# Mutating an antibody Fv against PRTRC system protein C

The target was PRTRC system protein C from Tenacibaculum sp. MAR_2009_124.

Target sequence, possibly a single domain: MKIDQIKRNFCFVNGSEKITLDDINPTLSNEDILNHFSNLYPELTTAKIVDLGFVDGENKIEFRTIAGTKG

Starting heavy (H:) and light (L:) chains, each numbered sequentially: VH: QVQLQQSDAELVKPGASVKISCKASGYNSTQRILHWVKQKPEQGLEWIGYIWRLKGRAKYNEKFKGKATLTADKSSSTAYMQLNSLTSEDSAVYFCKMYPLGYWGQGTTLTVSS VL: DIVMTQSQKFMSTSLGNRVSVTCKASQNVKALVAWFQQKPGQSPKTLIYSASIRHSGVPDRFTGSGSGTDFTLTINNVQSEDLAEYFCQQFFNLPFTFGGGTKLEIK

In silico complex, binder last:
């Protein structure tokens, strides 16, 4: 019996939209993934990494902007 | 399976503008970043910029600001690159590329000739 | 801008040999380098991303290695279909620049 590898699912919230981001390299840290995507989504530059645990068969990780979001 | 279908080759005069299209099929990708790349004959590749089709937000290589304008049709899987004030230096093959999955369009050859 | 340098513009080899294509970044790009193969008259095809991860369907005779500033694409047991130009690209920081390319000829 082979042990299944746990897949990561990255996301962030932009306004009312939830944006999913591909795991470009399973061996890169969550920080490296965040830094890469900050090139494409500048709002992630100040984001924190929040591990939401195992959801729908995948490890869900949210890049959450710092609580400097105005109301 | 993702396929990126680009518009046909163009032959245009100096000073004109051209609009090249790139349509994704087999995958709904409005949230995905689409990159544009220039290749001159016998030369390397240059990154032009990207567009986030969902929001229509584009970022450009400084070299192509004012030359290229990237847009997207929110109701379709089609992105566009407009090239302005064409000169012979703009003659090249232009590719769209889906990030991060590594899929490339077939290329659109632009020839700028007097 | 980060400059990606492929110092070898042309390489020649024989079937079955091992060749190494090199790419040097002007600054640390971690492992955020991709390799592309472009056969004559075709669009580029992704071989390797993030320095060492083979894209789906790429034969295991293609390997990528390196981190930081020095990156290598190695082609083991060279086949006739490997006649192509090979490019590296960094995606560490905008603009995402390419190397100048290396043309591989098969004797």
């Amino acid at each position: 019996m082979k042990i299944d590898q746990i897949k990561r699912n990255f996301c962030f919230v932009n306004g009312s939209e939830k944006i999913t981001l591909d795991d470009i390299n399973p061996t890169l840290s969550n920080e490296d993934i965040l830094n890469h995507f900050s090139n494409l989504y500048p709002e992630l530059t100040t984001a924190k990494i929040v591990d939401l645990g195992f959801v729908d068969g995948e490890n869900k990780i949210e890049f959450r902007t710092i609580a400097g979001t105005k109301g | 399976q993702v396929q990126l279908q680009q518009s046909d080759a163009e032959l245009v005069k100096p000073g004109a503008s051209v609009k090249i299209s790139c349509k994704a099929s087999g995958y709904n990708s409005t949230q995905r970043i689409l990159h544009w790349v220039k290749q001159k004959p016998e030369q390397g590749l240059e990154w032009i910029g990207y567009i986030w089709r969902l929001k229509g937000r584009a970022k450009y290589n400084e070299k192509f600001k004012g030359k290229a304008t990237l847009t997207a049709d929110k109701s379709s899987s089609t992105a566009y690159m407009q090239l302005n004030s064409l000169t012979s230096e703009d003659s090249a093959v232009y590719f769209c590329k889906m990030y991060p999955l590594g899929y490339w369009g077939q290329g659109t050859t632009l020839t700028v000739s007097s | 801008d980060i400059v990606m340098t492929q110092s070898q513009k042309f390489m020649s080899t024989s079937l079955g040999n091992r060749v190494s294509v090199t790419c040097k970044a002007s600054q640390n790009v971690k492992a955020l380098v991709a390799w592309f193969q472009q056969k004559p008259g075709q669009s580029p095809k992704t071989l390797i991303y993030s320095a060492s991860i083979r894209h789906s369907g790429v034969p295991d005779r293609f390997t990528g290695s390196g981190s930081g500033t020095d990156f290598t694409l190695t082609i083991n047991n060279v086949q006739s279909e490997d006649l192509a130009e090979y490019f590296c690209q960094q995606f560490f920081n905008l603009p995402f620049t390419f190397g100048g390319g290396t043309k591989l000829e098969i004797k």

All structures and binding effects described here were computed, and none was measured.

## Step 1: H:W52R

H:Trp52, in CDR-H2, lay against the target's Asn14, Ile19 and Tyr41. In the H:W52R variant, predicted recognition of the target was about equal to that of the starting antibody, which remained the working design.

The arginine kept the Tyr41 contact and took over the salt bridge to Glu43 from H:Arg57, while H:Pro100 lost touch with Ile24. The new charge pair may have roughly offset these losses.

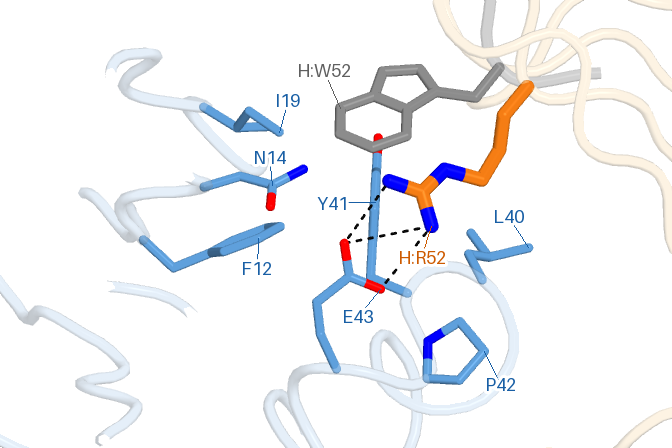
H:W52R near target Asn14, Ile19, Tyr41 and Glu43, with the old side chain gray, the new one orange and target residues blue. These views use one predicted model apiece and draw its polar contacts as dashes; some don't hold up in repeat predictions, and the text doesn't count them.

## Step 2: H:R57K

H:Arg57, also in CDR-H2, formed a salt bridge with target Glu43. Bearing H:R57K, the antibody was predicted to bind far less strongly, and the mutation was dropped.

No reliable bound arrangement emerged, so contacts could not explain the loss. Lysine preserves the charge, which suggests that arginine's longer reach or forked hydrogen-bonding group mattered.

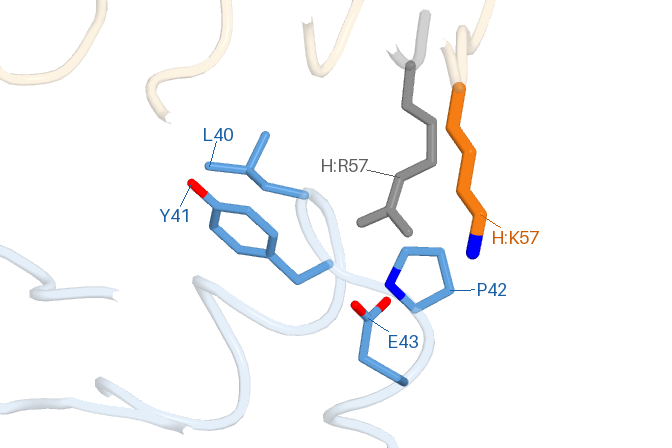
H:R57K beside target Tyr41, Pro42 and Glu43.

## Step 3: L:A31L

L:Ala31, in CDR-L1, had no lasting contact with the target. Incorporating L:A31L boosted predicted affinity, and this variant became the working design.

The leucine reached target Leu28. Its longer side chain probably buried nonpolar surface that alanine's methyl group had left exposed.

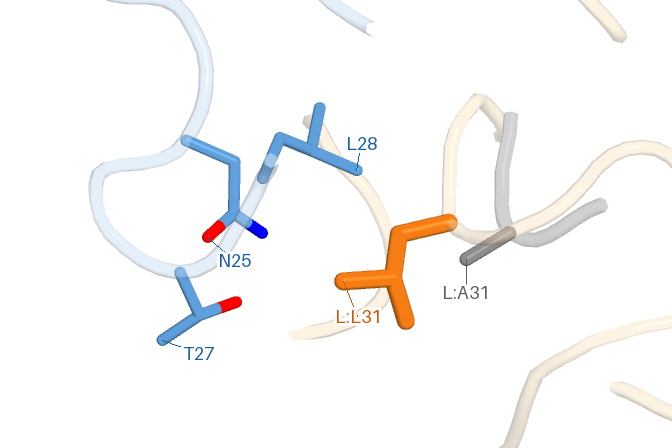
L:A31L with target Asn25, Thr27 and Leu28.

## Step 4: H:K55F

H:Lys55, in CDR-H2, donated a hydrogen bond to target Asn14. Applied to the working design, H:K55F strongly disfavored modelled binding and was discarded.

Phenylalanine rested against Asn14 without hydrogen bonding, and a bond gained between H:Gln31 and the target's Lys18 backbone did not compensate. A nonpolar ring was probably a poor partner for the amide, and losing positive charge near an acidic surface may also have hurt.

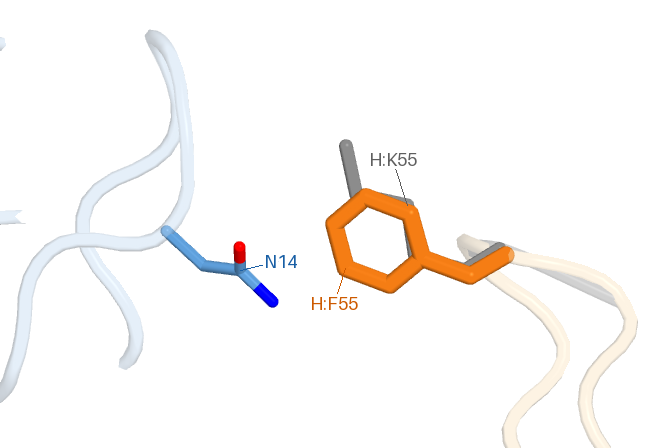
H:K55F next to target Asn14.

## Step 5: H:I33P + H:W52R

H:Ile33, in CDR-H1, touched target Leu40 and Tyr41, while H:Trp52 covered Asn14, Ile19 and Tyr41. When H:I33P + H:W52R was introduced, computed binding was essentially unchanged, and the working design stayed as it was.

Proline preserved the isoleucine's contacts, and arginine again met Tyr41 and Glu43. H:Lys55 lost its bond to Asn14, but the H:Gln31 backbone bonded to Tyr41 and H:Tyr50 settled against Asn39. Gains and losses apparently balanced.

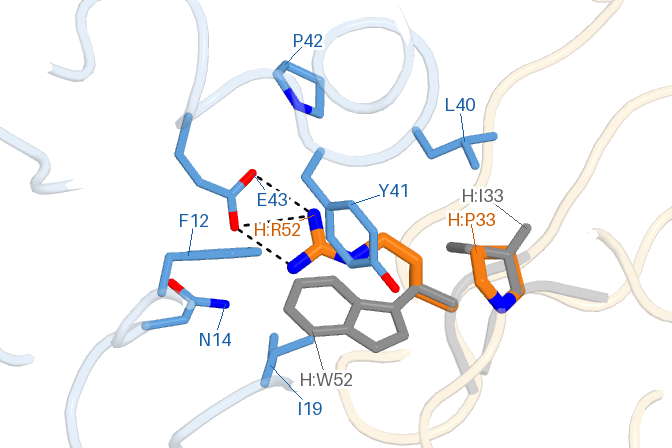
H:I33P + H:W52R among target Asn14, Ile19, Leu40, Tyr41 and Glu43.

## Step 6: L:S52N

L:Ser52, in CDR-L2, did not consistently touch the target. In the L:S52N variant, predicted recognition improved, and the mutation joined the working design.

The asparagine hydrogen-bonded to target Asn25. Being longer than serine, it probably bridged a small gap, and amides pair readily because each can both donate and accept.

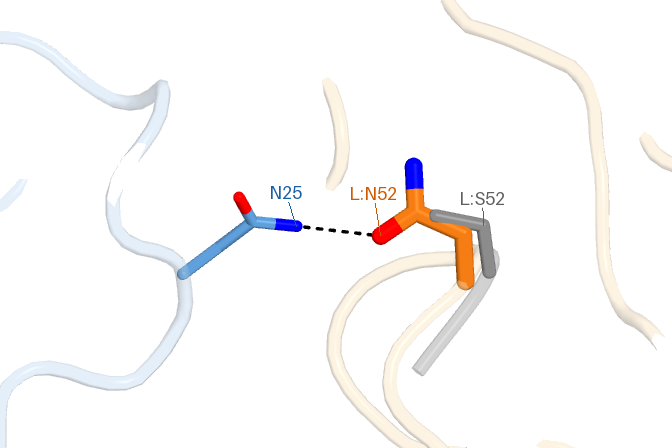
L:S52N alongside target Asn25.

## Step 7: H:Y50I + H:R57Y

In CDR-H2, H:Tyr50 lay against target Asn39 and Leu40 and hydrogen-bonded to their backbone, while H:Arg57 paired with Glu43. Bearing H:Y50I + H:R57Y, the antibody was expected to bind much less strongly, and neither mutation was kept.

Isoleucine retained only the packing against Leu40, and the new tyrosine touched Pro42. H:Lys59 gained a bond to the Asn39 backbone, while L:Leu94 lost its bond to that residue. Trading polar interactions for packing was the likely cost, though neither mutation could be blamed alone.

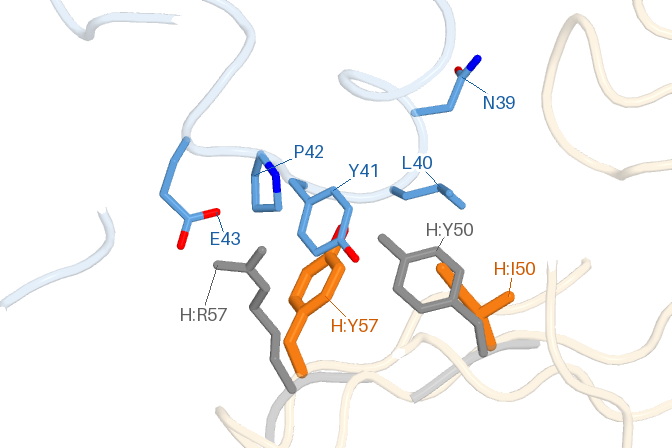
H:Y50I + H:R57Y along the target stretch from Asn39 to Glu43.

## Step 8: H:P100K + L:F91S

H:Pro100, in CDR-H3, contacted target Asp22 and Ile24, and L:Phe91, in CDR-L3, bonded to His36 through its own backbone. Incorporating H:P100K + L:F91S sharply reduced predicted affinity, so the pair was set aside.

Both replacements kept those contacts, but lysine formed no salt bridge with Asp22. Elsewhere, L:Leu32 lost Ile24 and L:Leu94 lost its bond to Asn39. Removing a rigid proline and a bulky ring together may have loosened the loops.

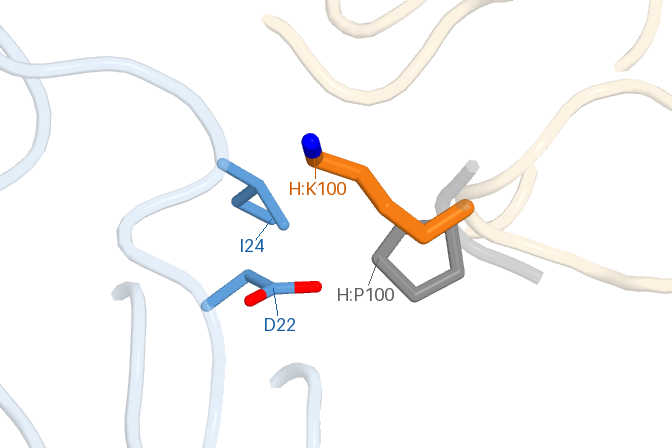
H:P100K near target Asp22 and Ile24.

## Step 9: L:S50L

L:Ser50, in CDR-L2, hydrogen-bonded to the target's Ile24 backbone and sat against Asn25, bonding to it through its own backbone. Applied to the working design, L:S50L heavily disfavored computed binding and was rejected.

The complex could not be modelled with confidence, leaving the cause uncertain. Leucine may have been too bulky for this close approach, and it lacks serine's hydroxyl.

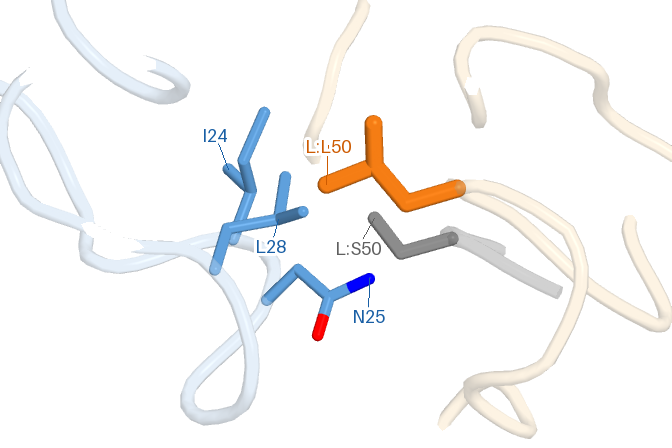
L:S50L with target Ile24, Asn25 and Leu28.

## Step 10: L:L31V

L:Leu31, introduced into CDR-L1 in step 3, leaned on target Leu28. When L:L31V was introduced, predicted binding stayed about the same, and the working design kept leucine.

Valine still reached Leu28 and also touched Asn25. A modest branched hydrophobic side chain therefore seemed sufficient here.

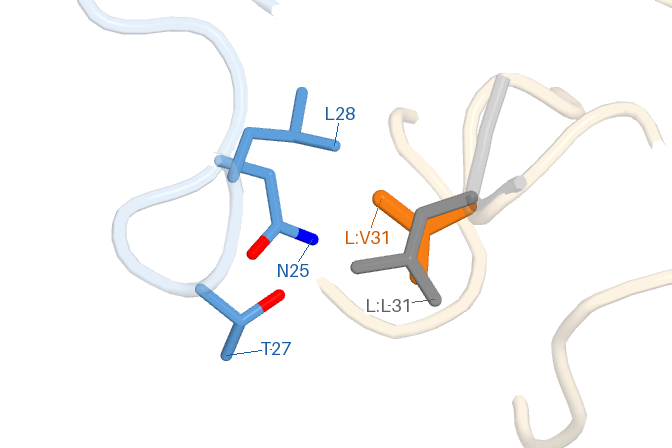
L:L31V beside target Asn25, Thr27 and Leu28.

## Step 11: L:Y49I + L:F91I

The framework residue L:Tyr49 touched target Ile24, while L:Phe91 in CDR-L3 made its backbone hydrogen bond to His36. In the L:Y49I + L:F91I variant, modelled recognition improved, and both mutations entered the working design.

L:Ile49 only grazed Ile24, whereas L:Ile91 kept the backbone bond and also packed against His36. Nearby, L:Leu31 spread onto Asn25 and Thr27, and L:Ile53 reached Pro26. Replacing the rings with smaller side chains may have let the light chain sit closer, but their separate contributions were not tested.

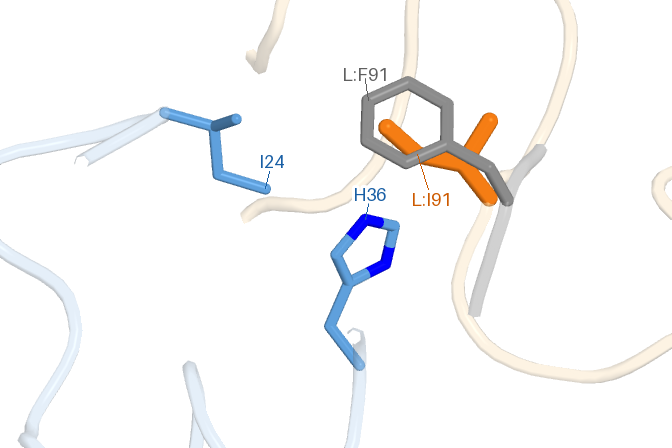
L:F91I near target Ile24 and His36.

## Step 12: H:I33K

H:Ile33, in CDR-H1, rested on target Leu40 and Tyr41. Bearing H:I33K, the antibody was predicted to bind less strongly, so isoleucine stayed.

Lysine kept these contacts and added a hydrogen bond to the Leu40 backbone, while the H:Gln31 backbone bonded to Tyr41. Stripping water from a charged group in this hydrophobic patch probably cost more than the bonds returned. The tolerance of nonpolar proline in step 5 fit that reading.

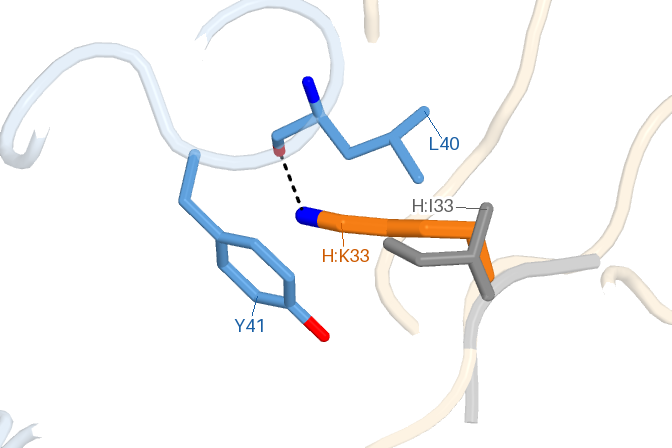
H:I33K with target Leu40 and Tyr41.

## Step 13: L:I91T

L:Ile91, in CDR-L3, engaged target His36 through both packing and a backbone hydrogen bond. Incorporating L:I91T reduced computed affinity, and the mutation was not retained.

Threonine held the bond but lost the packing. H:Tyr99 also lost Leu40, and L:Leu31 lost Asn25 and Thr27, although L:Ser50 regained its bond to the Ile24 backbone. The smaller, more polar side chain likely filled the space poorly and gave its neighbors less support.

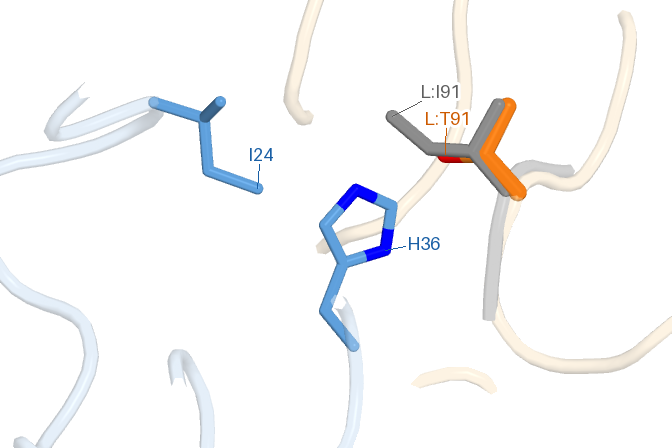
L:I91T beside target Ile24 and His36.

## Step 14: L:S50T

L:Ser50, in CDR-L2, now hydrogen-bonded to target Asn25 through both its side chain and its backbone. Applied to the working design, L:S50T was roughly neutral for predicted binding, and serine remained.

Threonine kept those bonds, added one to the Ile24 backbone and pressed against Ile24 and Asn25. Meanwhile, L:Leu31 lost Asn25 and L:Leu32 lost Ile24. Unlike leucine, a small hydroxyl-bearing residue apparently fitted, but its gains seemed to come at its neighbors' expense.

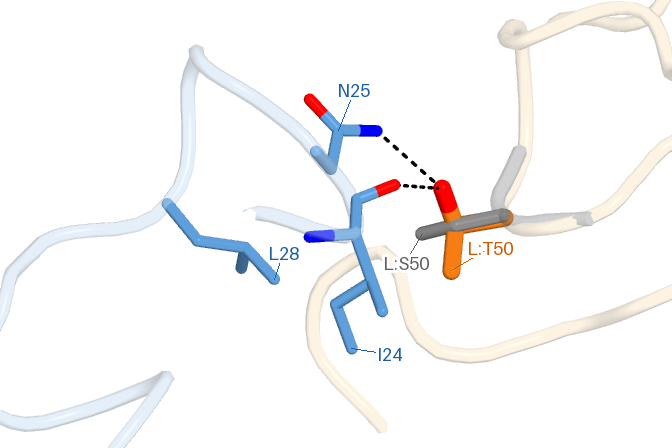
L:S50T among target Ile24, Asn25 and Leu28.

## Step 15: L:K30H + L:N93D

L:Lys30, in CDR-L1, lay against target Asp32 in a salt bridge, while L:Asn93, in CDR-L3, only brushed Asn39. When L:K30H + L:N93D was introduced, modelled binding was greatly weakened, and the pair was discarded.

Histidine made no persistent contact, and aspartate remained at the fringe of Asn39. L:Leu31 and L:Leu32 lost some packing, although H:Gln31 gained a bond to Glu17. The broken salt bridge was a plausible cause, but adding negative charge opposite an acidic surface could have contributed too.

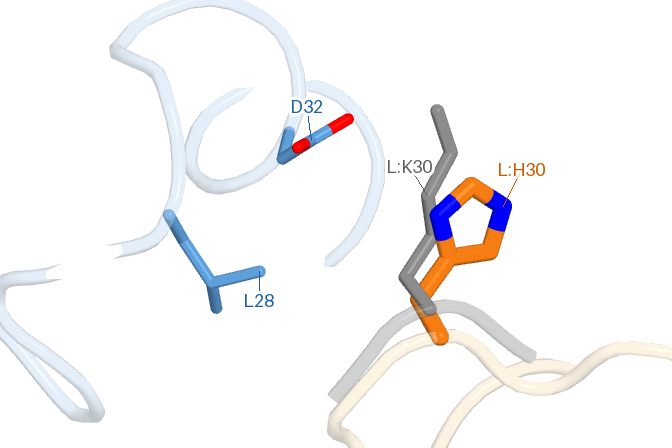
L:K30H near target Leu28 and Asp32.

## Step 16: L:L32Y

L:Leu32, in CDR-L1, nestled against target Ile24, Leu28 and His36. Bearing L:L32Y, the antibody was predicted to bind far less strongly, so leucine was kept.

Tyrosine preserved that packing and hydrogen-bonded to the target's Asp32 backbone, but L:Lys30 lost its contact and salt bridge with Asp32, and L:Leu31 lost Asn25. Heavy-chain gains, including a salt bridge from H:Lys55 to Glu43, did not compensate. The larger ring probably displaced L:Lys30, echoing the loss seen in step 15.

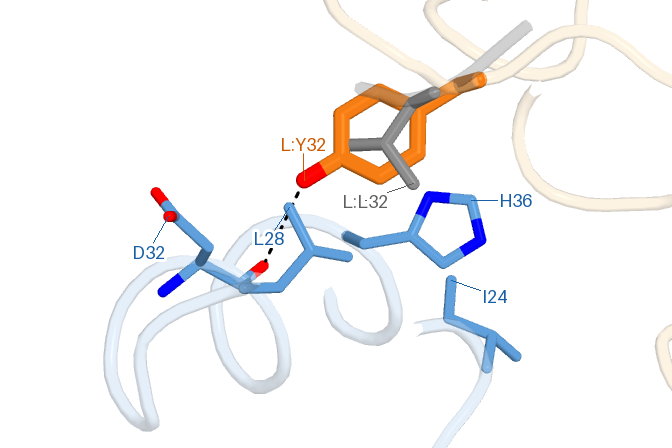
L:L32Y with target Ile24, Leu28, Asp32 and His36.

## The final design

The best design was the one from step 11, carrying L:A31L + L:Y49I + L:S52N + L:F91I. It was predicted to bind far better than the starting antibody, and its interface was modelled with confidence.

Final sequences: VH: QVQLQQSDAELVKPGASVKISCKASGYNSTQRILHWVKQKPEQGLEWIGYIWRLKGRAKYNEKFKGKATLTADKSSSTAYMQLNSLTSEDSAVYFCKMYPLGYWGQGTTLTVSS VL: DIVMTQSQKFMSTSLGNRVSVTCKASQNVKLLVAWFQQKPGQSPKTLIISANIRHSGVPDRFTGSGSGTDFTLTINNVQSEDLAEYFCQQIFNLPFTFGGGTKLEIK

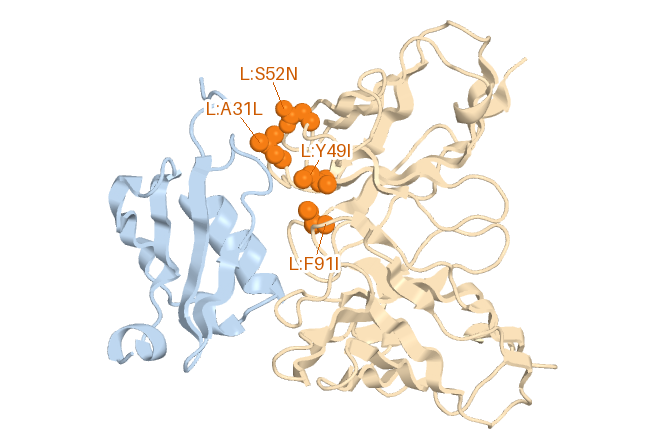
The whole final complex, with the target pale blue, the antibody pale orange and side chains that differ from the start as orange spheres.

## What this target wants from a binder

The predictions favored positive partners for the target's acidic residues: H:Arg57 for Glu43, where lysine was no substitute, and L:Lys30 for Asp32. H:Arg32 also paired with Asp22 but was never varied.

Against the target's Ile24, Leu28, His36, Leu40 and Tyr41, they favored medium-sized aliphatic side chains: leucine or valine at L:31, leucine at L:32, and isoleucine at H:33 and L:91, the last gained alongside L:Ile49. H:Tyr99, also untested, covered His36, Phe37 and Leu40, while H:52 accepted tryptophan or arginine.

For the target's polar groups, they favored hydrogen-bonding partners: H:Lys55 for Asn14, L:Asn52 and a serine or threonine at L:50 for Asn25, and probably H:Tyr50 for the Asn39 and Leu40 backbone. The CDR-L3 backbone supplied further bonds to His36 and Asn39.

The predictions argued against leucine at L:50, tyrosine at L:32, phenylalanine at H:55, lysine at H:33 and a small polar residue at L:91. Overall, they favored extending side chains that fell short of the target while preserving the salt bridges and hydrogen bonds already in place.